Mutations in a minibinder against a YceI family protein

The target was a YceI family protein from Bacteroidota.

Target sequence: MQYLVIFCITIFTQLHLNAQSAYSTIRSKIDYRISMDSKTWKASKYMGDLTLDDVTENGTMLKATGTFKYKVIGIGTINYTADLKMVLDEIIVKKIYWTQPYTGVLYQIGD

Starting binder sequence: ENAAELLARMKRALELFKKDVIKKYGPSEEELQKILDKYADKMEAVYKKYQNDLDIVAKKGLKLFDDYMYDVLQEVERQKAAAQ

A model of the two together, with the target as the first chain:
């Protein structure tokens, strides 16, 4: 009984830590790609506060959704989608896209 | 989406931007229109040059719209500072 409880706690703890690590990695990679792209923006400013609200997996591909803060005149919230690929032990951001303020047209980073 | 639909979207974007600029910075619509016209030529040149390639117009137009908004906001802020 004691060994089974310890085993279950160990398995649960490891699963939780791995999920948090993947979440943090995905969030950070998306945040970094937007931040780097934003260096060429003029009127618009990337304000950060990026969230990762959902991640779905299909084979080696991941689709992430969330929000970030964006400023032109006032600060607004942008809903983004990102496509990522798992390659060996690495997560690669393939593209990030959202509809731009004012225009409503799709803006895309990446492919 | 065809070129006419993209142009309509960009016109609507401009109207929304104008409304926000007036609300925050307070120029009259006439004053703002003069500023908008001053910086419009770059946007018009891109649409004229690429008008038959919607993918290029969309990509260039979005970047140029951000640059256009920047130029307009800088001039709005300059004129407001000069009036004080």
């Amino acid at each position: 009984m004691q060994y089974l409880v310890i085993f279950c706690i160990t398995i649960f703890t490891q699963l939780h830590l791995n999920a948090q690590s993947a979440y943090s990695t995905i969030r950070s990679k998306i945040d970094y790609r937007i931040s780097m792209d934003s260096k060429t923006w003029k009127a618009s400013k990337y304000m950060g506060d990026l969230t990762l609200d959902d991640v779905t997996e299909n084979g080696t591909m991941l689709k992430a959704t969330g929000t970030f803060k964006y400023k032109v005149i006032g600060i607004g919230t942008i809903n983004y989608t990102a496509d990522l690929k798992m390659v060996l032990d690495e997560i690669i951001v393939k593209k990030i896209y959202w509809t731009q303020p004012y225009t409503g047209v799709l803006y895309q980073i990446g492919d | 989406e065809n070129a006419a639909e993209l142009l309509a979207r960009m016109k609507r974007a401009l109207e929304l931007f104008k409304k926000d600029v007036i609300k925050k910075y307070g120029p009259s619509e006439e004053e703002l229109q003069k500023i908008l016209d001053k910086y419009a030529d770059k946007m018009e040149a891109v649409y004229k040059k690429y008008q038959n390639d919607l993918d290029i117009v969309a990509k260039k137009g979005l970047k140029l719209f951000d640059d256009y908004m920047y130029d307009v906001l800088q001039e709005v802020e300059r004129q407001k500072a000069a009036a004080q």

All structures and binding changes described here were predicted by computation, and none was measured.

The first design carried Y70→R in binder helix 3, and computed binding went down sharply. Y70 had rested against target K42 and A43, whereas the arginine variant could not be placed reliably on the target. Repulsion between arginine and the target lysine was a plausible cause. The starting sequence remained the template, the best design so far and the basis for the next mutation.

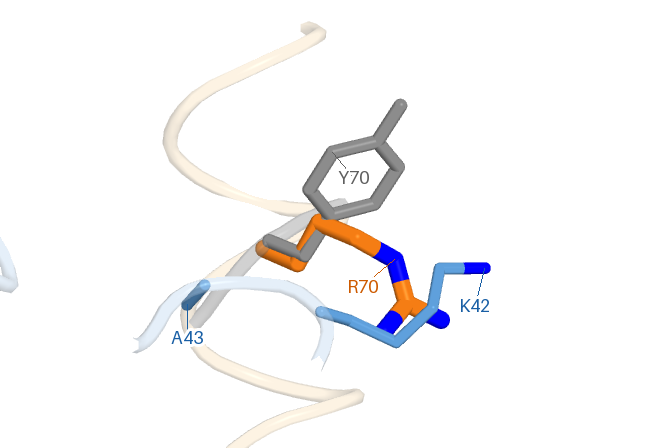
Y70→R overlaid on the template's pose, with the old side chain in gray, the new one in orange and target K42 and A43 in blue. The close-ups each come from a single predicted structure, whose polar contacts are dashed; the text goes by what most predictions agree on, which may be fewer bonds.

With R9→D in helix 1, predicted binding was much weaker. R9 had lain against target T103 and V105, and no dependable complex emerged with aspartate. The short, acidic side chain probably could not replace arginine's reach or its charge.

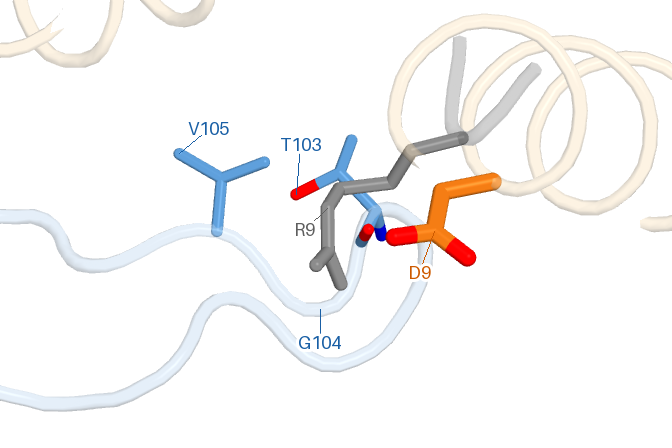
R9→D beside target T103, G104 and V105.

Combining R9→E with Y70→H put the design far behind in the prediction. The contacts of R9 with target T103 and V105, and of Y70 with target K42 and A43, gave way to an uncertain binding arrangement. Neither mutation could be blamed alone, although an acidic residue at position 9 had again accompanied a large loss.

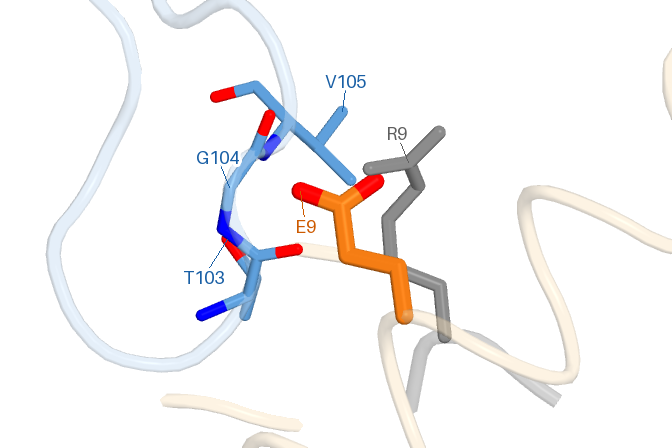
R9→E overlaid on the template's pose, near target T103, G104 and V105.

The mutation L62→N in helix 3 was expected to enhance affinity. Leucine had touched target Q100, T103 and V105. Asparagine stayed against Q100 and V105 while forming hydrogen bonds to T103 and to the backbone of target V105 and L106. Binder R9 also gained a hydrogen bond to the backbone of target G104. An amide can donate and accept hydrogen bonds, so it likely suited the exposed polar groups of this strand better than a hydrocarbon did. This design became the template.

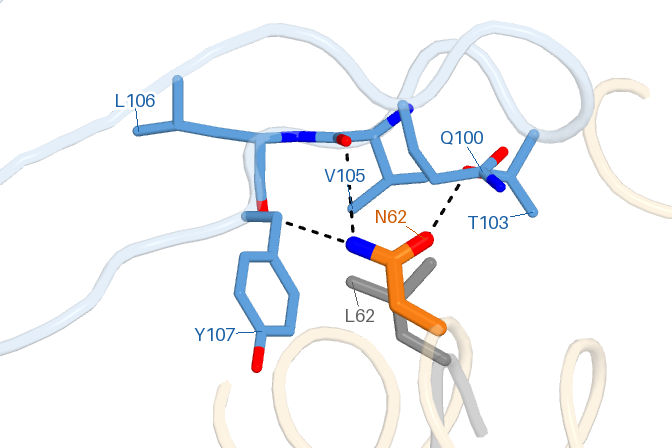
L62→N among target Q100, T103, V105, L106 and Y107.

The next design paired V21→F in helix 1 with L73→I in helix 3, and predicted binding was weaker. Both original residues had contacted target I73. Phenylalanine kept that contact, but the binder's new isoleucine only grazed target V72. Binder L6 and M10 reached target V105, and binder D66 settled against target K42. However, binder N62 lost its packing and backbone hydrogen bond with V105, and binder M69 left V72. These losses may have outweighed the gains, and the pair was dropped.

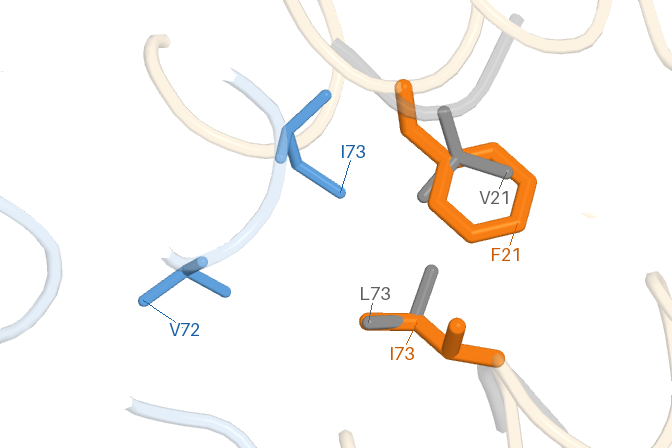
V21→F and L73→I with target V72 and I73.

When Y70→E was introduced, computed binding went down. Glutamate lay against target K42 and A43 just as tyrosine had, so the contacts did not explain the decline. An acid beside a lysine might seem attractive, but no salt bridge appeared in the model.

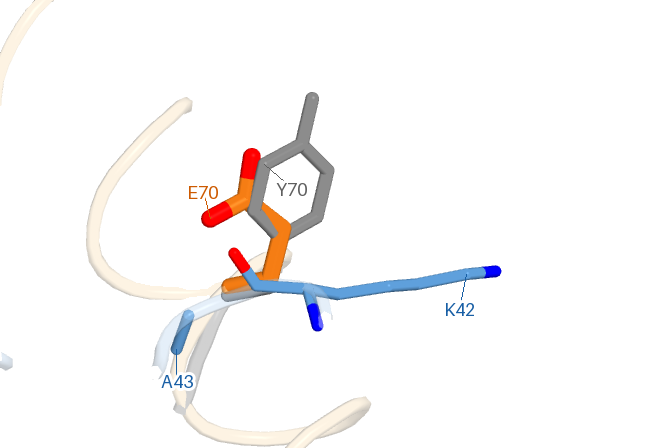
Y70→E next to target K42 and A43.

A design with L73→V came out behind the template in the prediction. Leucine had packed against target I73, which the shorter valine scarcely reached. A new contact between binder R9 and target V105 evidently did not compensate. Leucine's length and shape seemed to suit this hydrophobic loop, consistent with the looser contact made earlier by isoleucine.

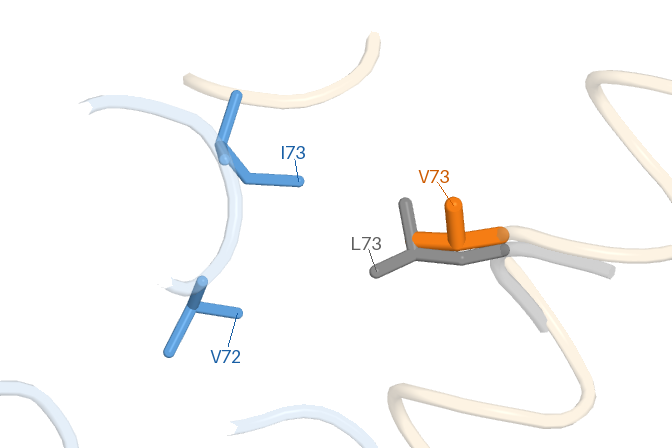
L73→V facing target V72 and I73.

In helix 1, D20→A was expected to reduce affinity greatly. D20 had both touched target Y102 and formed a hydrogen bond with it, and the alanine variant had no well-defined position on the target. A methyl group cannot accept a hydrogen bond from tyrosine, which suggested that this polar contact helped anchor the helix.

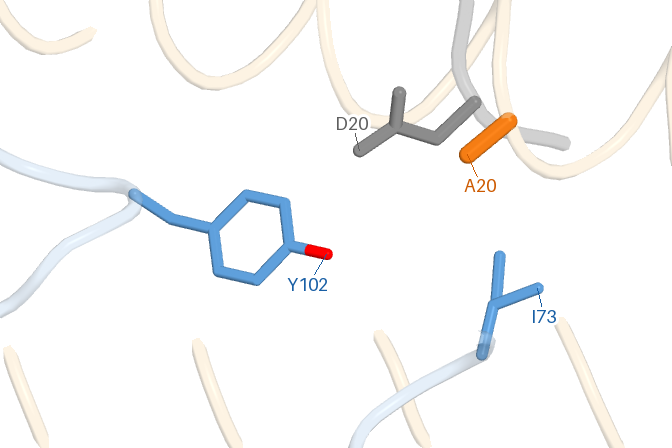
D20→A near target I73 and Y102.

After Y70→I, predicted binding was far weaker. Tyrosine's fit against target K42 and A43 was not replaced by any trustworthy arrangement. Isoleucine branches close to the backbone and may have crowded this loop, so hydrophobicity alone did not appear sufficient. The template still carried only L62→N.

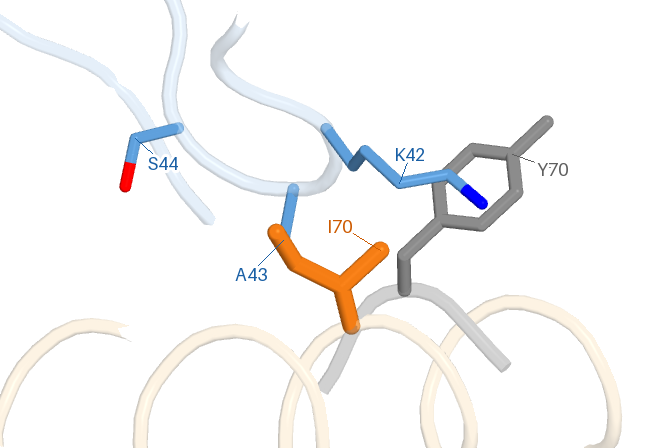
Y70→I overlaid on the template's pose, beside target K42, A43 and S44.

Two helix 3 mutations, A58→R and F65→W, were made together, and computed binding went up. R58, like the alanine before it, only brushed target V105. W65 kept phenylalanine's contacts with target Y102 and T103 and extended to target Q100. Meanwhile binder N62 lost its contact with Q100 and its hydrogen bonds to T103 and the V105 backbone. The larger ring may have covered the loop more fully, but its contribution was not separated from that of R58. Both mutations entered the template.

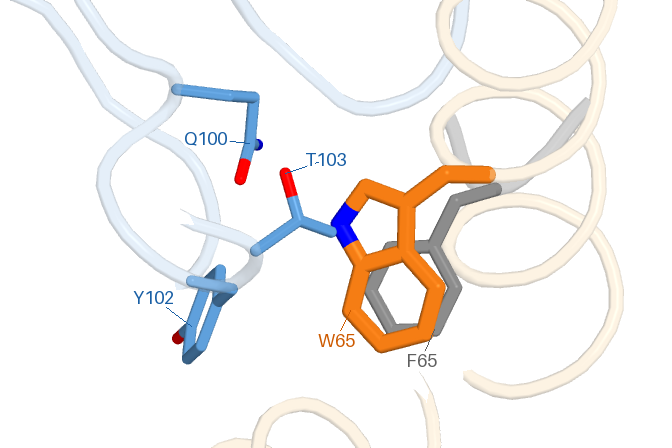
F65→W against target Q100, Y102 and T103.

The helix 1 pair M10→L and R12→V fell far behind in the prediction. Methionine had rested on target T103, which leucine hardly touched, and position 12 had no lasting target contact with either residue. Contacts did appear from binder Y50 to target T103 and V105, and from binder N62 to target Q100. The loss could have come from the looser fit at position 10, the removal of R12, or both.

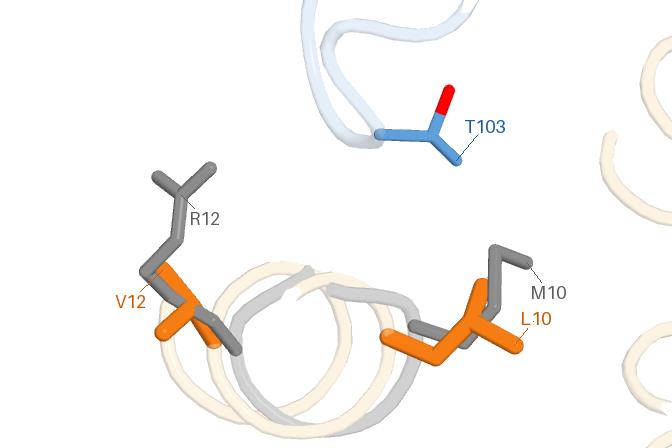
M10→L and R12→V with target T103.

On its own, R12→M made predicted binding much weaker. Neither side chain engaged the target steadily, and the contacts offered no explanation. Arginine may have mattered indirectly, through the binder's charge or the stability of its helix. R12 stayed in the template.

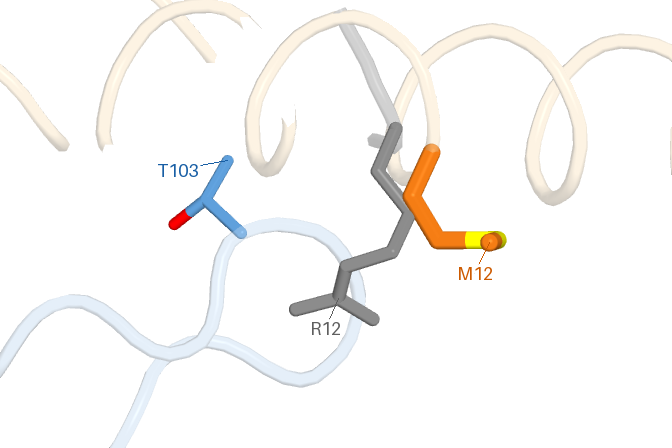
R12→M, shown with target T103.

A design combining W65→F and Y70→F was expected to reduce affinity substantially. F65 held on to target Y102 and T103 but no longer reached Q100, while F70 kept tyrosine's contacts with target K42 and A43. Binder N62 recovered its Q100 contact and T103 hydrogen bond, and binder R9 gained packing against target G104. The result fitted a preference for tryptophan at position 65, though removing the hydroxyl at position 70 could also have contributed.

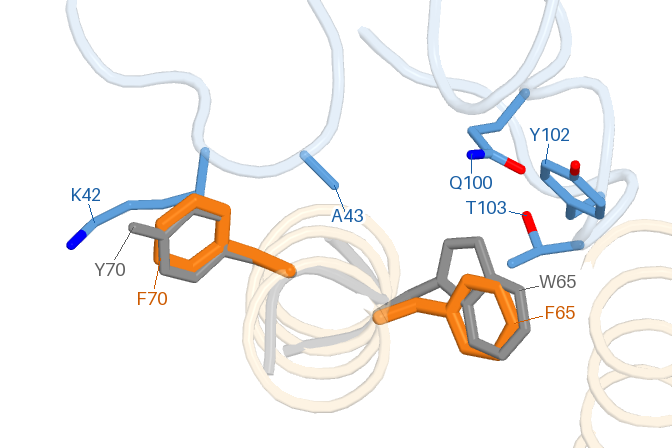
W65→F and Y70→F with target K42, A43, Q100, Y102 and T103.

With W65→L and Y70→G, computed binding went down steeply. Where tryptophan had covered target Q100, Y102 and T103, leucine only skimmed T103, and glycine retained little of tyrosine's contact with target K42 and A43. Binder M10 lost T103, binder M69 lost target V72 and Y102, and the binder's own K42 approached the like-charged target K42. Binder R9 gained contact with target V105 and binder K24 a hydrogen bond to the target I73 backbone. Removing both rings probably left the interface poorly filled, and glycine may also have loosened helix 3.

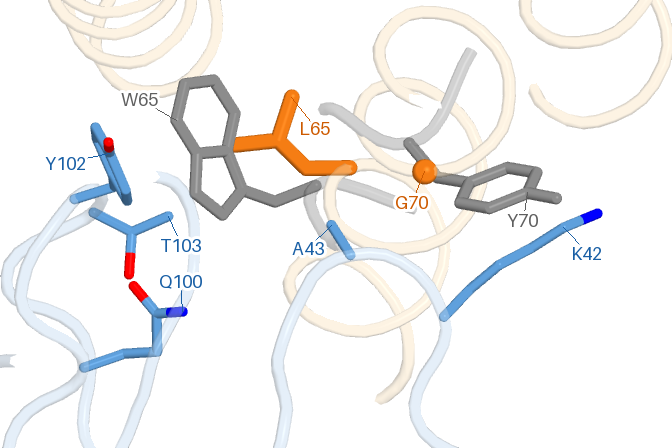
W65→L and Y70→G with target K42, A43, Q100, Y102 and T103.

For R12→L together with Y70→V, predicted binding was much weaker. R12 had made no steady target contact, Y70 had lain along target K42 and A43, and the variant could not be positioned with confidence. Either mutation might have been responsible, since replacing R12 and placing a β-branched residue at position 70 had each been costly alone.

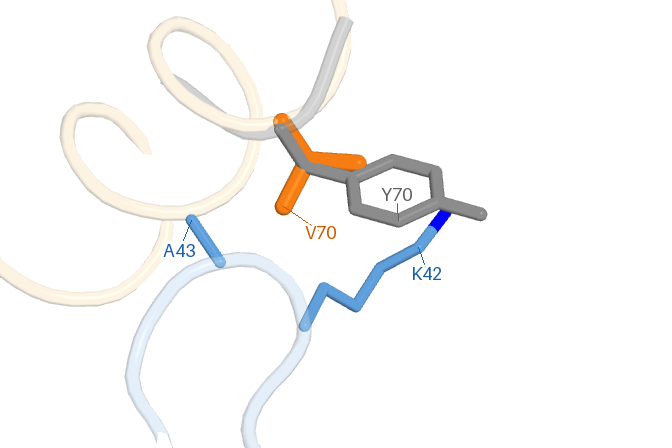
Y70→V overlaid on the template's pose, near target K42 and A43.

The design with M69→Q and Y70→A came out far ahead in the prediction. Methionine had touched target A43, V72 and Y102, whereas glutamine touched only A43. Alanine preserved tyrosine's contacts with target K42 and A43. In helix 1, binder L6 and M10 gained target V105 and binder F17 gained V72. Binder R9 and M10 stopped packing against target T103, as did binder D66 against A43. A small, helix-favoring alanine and a more polar neighbor may have let the binder settle differently, although neither mutation was tested alone. This design became the template.

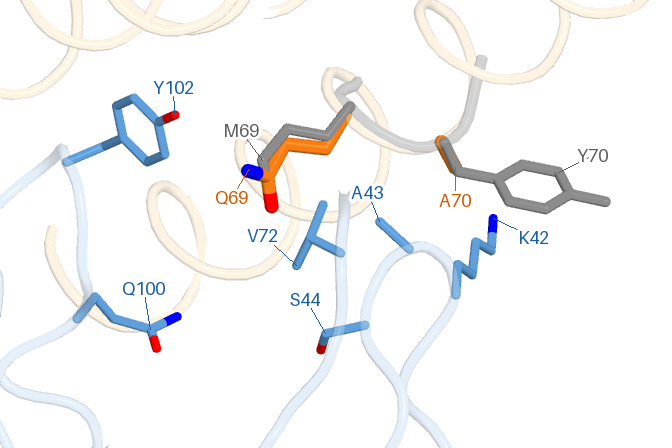
M69→Q and Y70→A among target K42, A43, S44, V72, Q100 and Y102.

Introducing M10→I and W65→N sent computed binding far down. M10 had contacted target V105, W65 had covered target Y102 and T103, and no reliable complex was obtained after their replacement. Losing the aromatic surface was a plausible cause, though isoleucine might also have fitted poorly in helix 1.

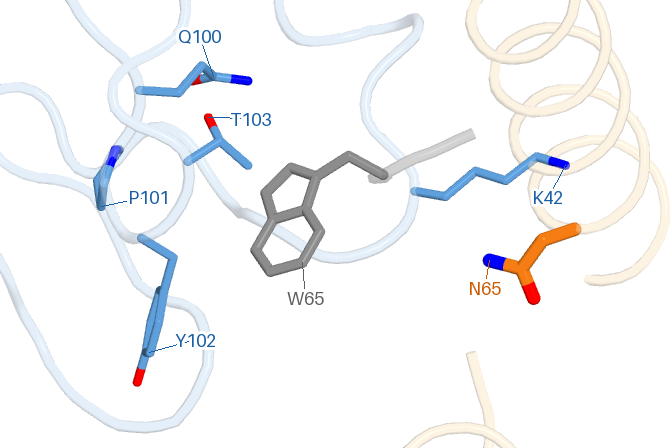
W65→N overlaid on the template's pose, with target K42, Q100, P101, Y102 and T103.

The combination of L6→A and A70→V was expected to reduce affinity severely. L6 had reached target V105 and A70 had sat against target K42 and A43, but the variant's placement was uncertain. Shortening residue 6 may have removed useful packing, while valine's branch may have crowded the loop. Neither mutation was kept.

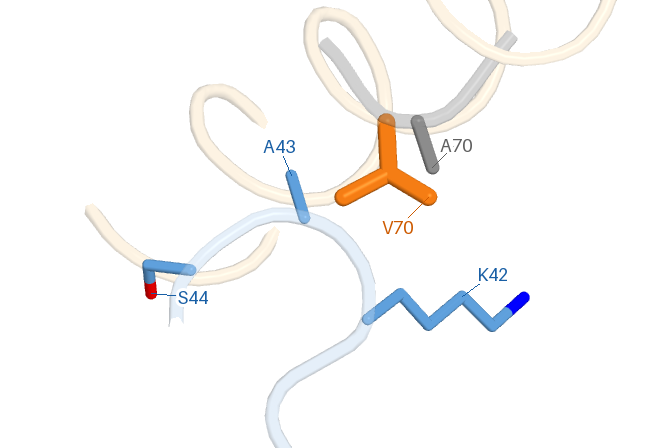
A70→V overlaid on the template's pose, beside target K42, A43 and S44.

The best design overall carried A58→R, L62→N, F65→W, M69→Q and Y70→A. Its complex was modelled with confidence, and its predicted binding was much stronger than that of the starting binder.

Final binder sequence: ENAAELLARMKRALELFKKDVIKKYGPSEEELQKILDKYADKMEAVYKKYQNDLDIVRKKGNKLWDDYQADVLQEVERQKAAAQ

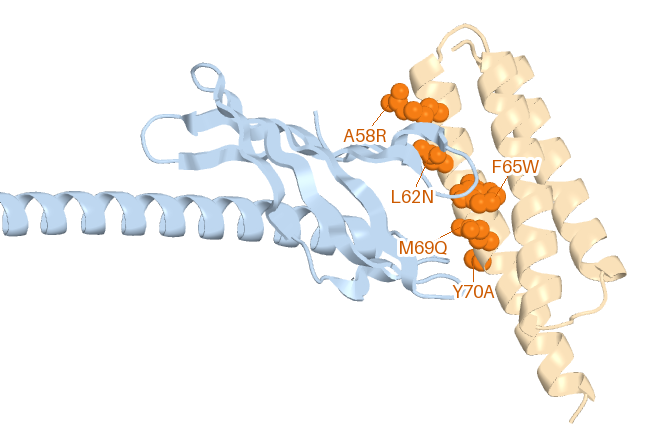
The whole final complex, with the target in pale blue, the binder in pale orange and the side chains that differ from the start as orange spheres.

Taken together, the predictions favored a binder that enclosed target Y102 and T103, with a large aromatic residue at position 65, nonpolar A13, L16 and F17 alongside, and D20 as a hydrogen bond partner for Y102. Along the adjoining target strand, they favored asparagine at binder position 62 to bond with the backbone, arginine at 9, and the long side chains of L6, M10 and R58 against target V105. At the target's K42 and A43 loop, the preferred design combined glutamine at 69 with alanine at 70, while binder D66 bonded to the backbone and binder D67 formed a salt bridge with K42. The predictions argued against an acid at binder position 9, alanine at 20, shortening binder L73, and charged or β-branched residues at 70. Smaller residues at 65 also fared poorly, though only in paired mutations, and R12 was best retained despite having no steady contact with the target.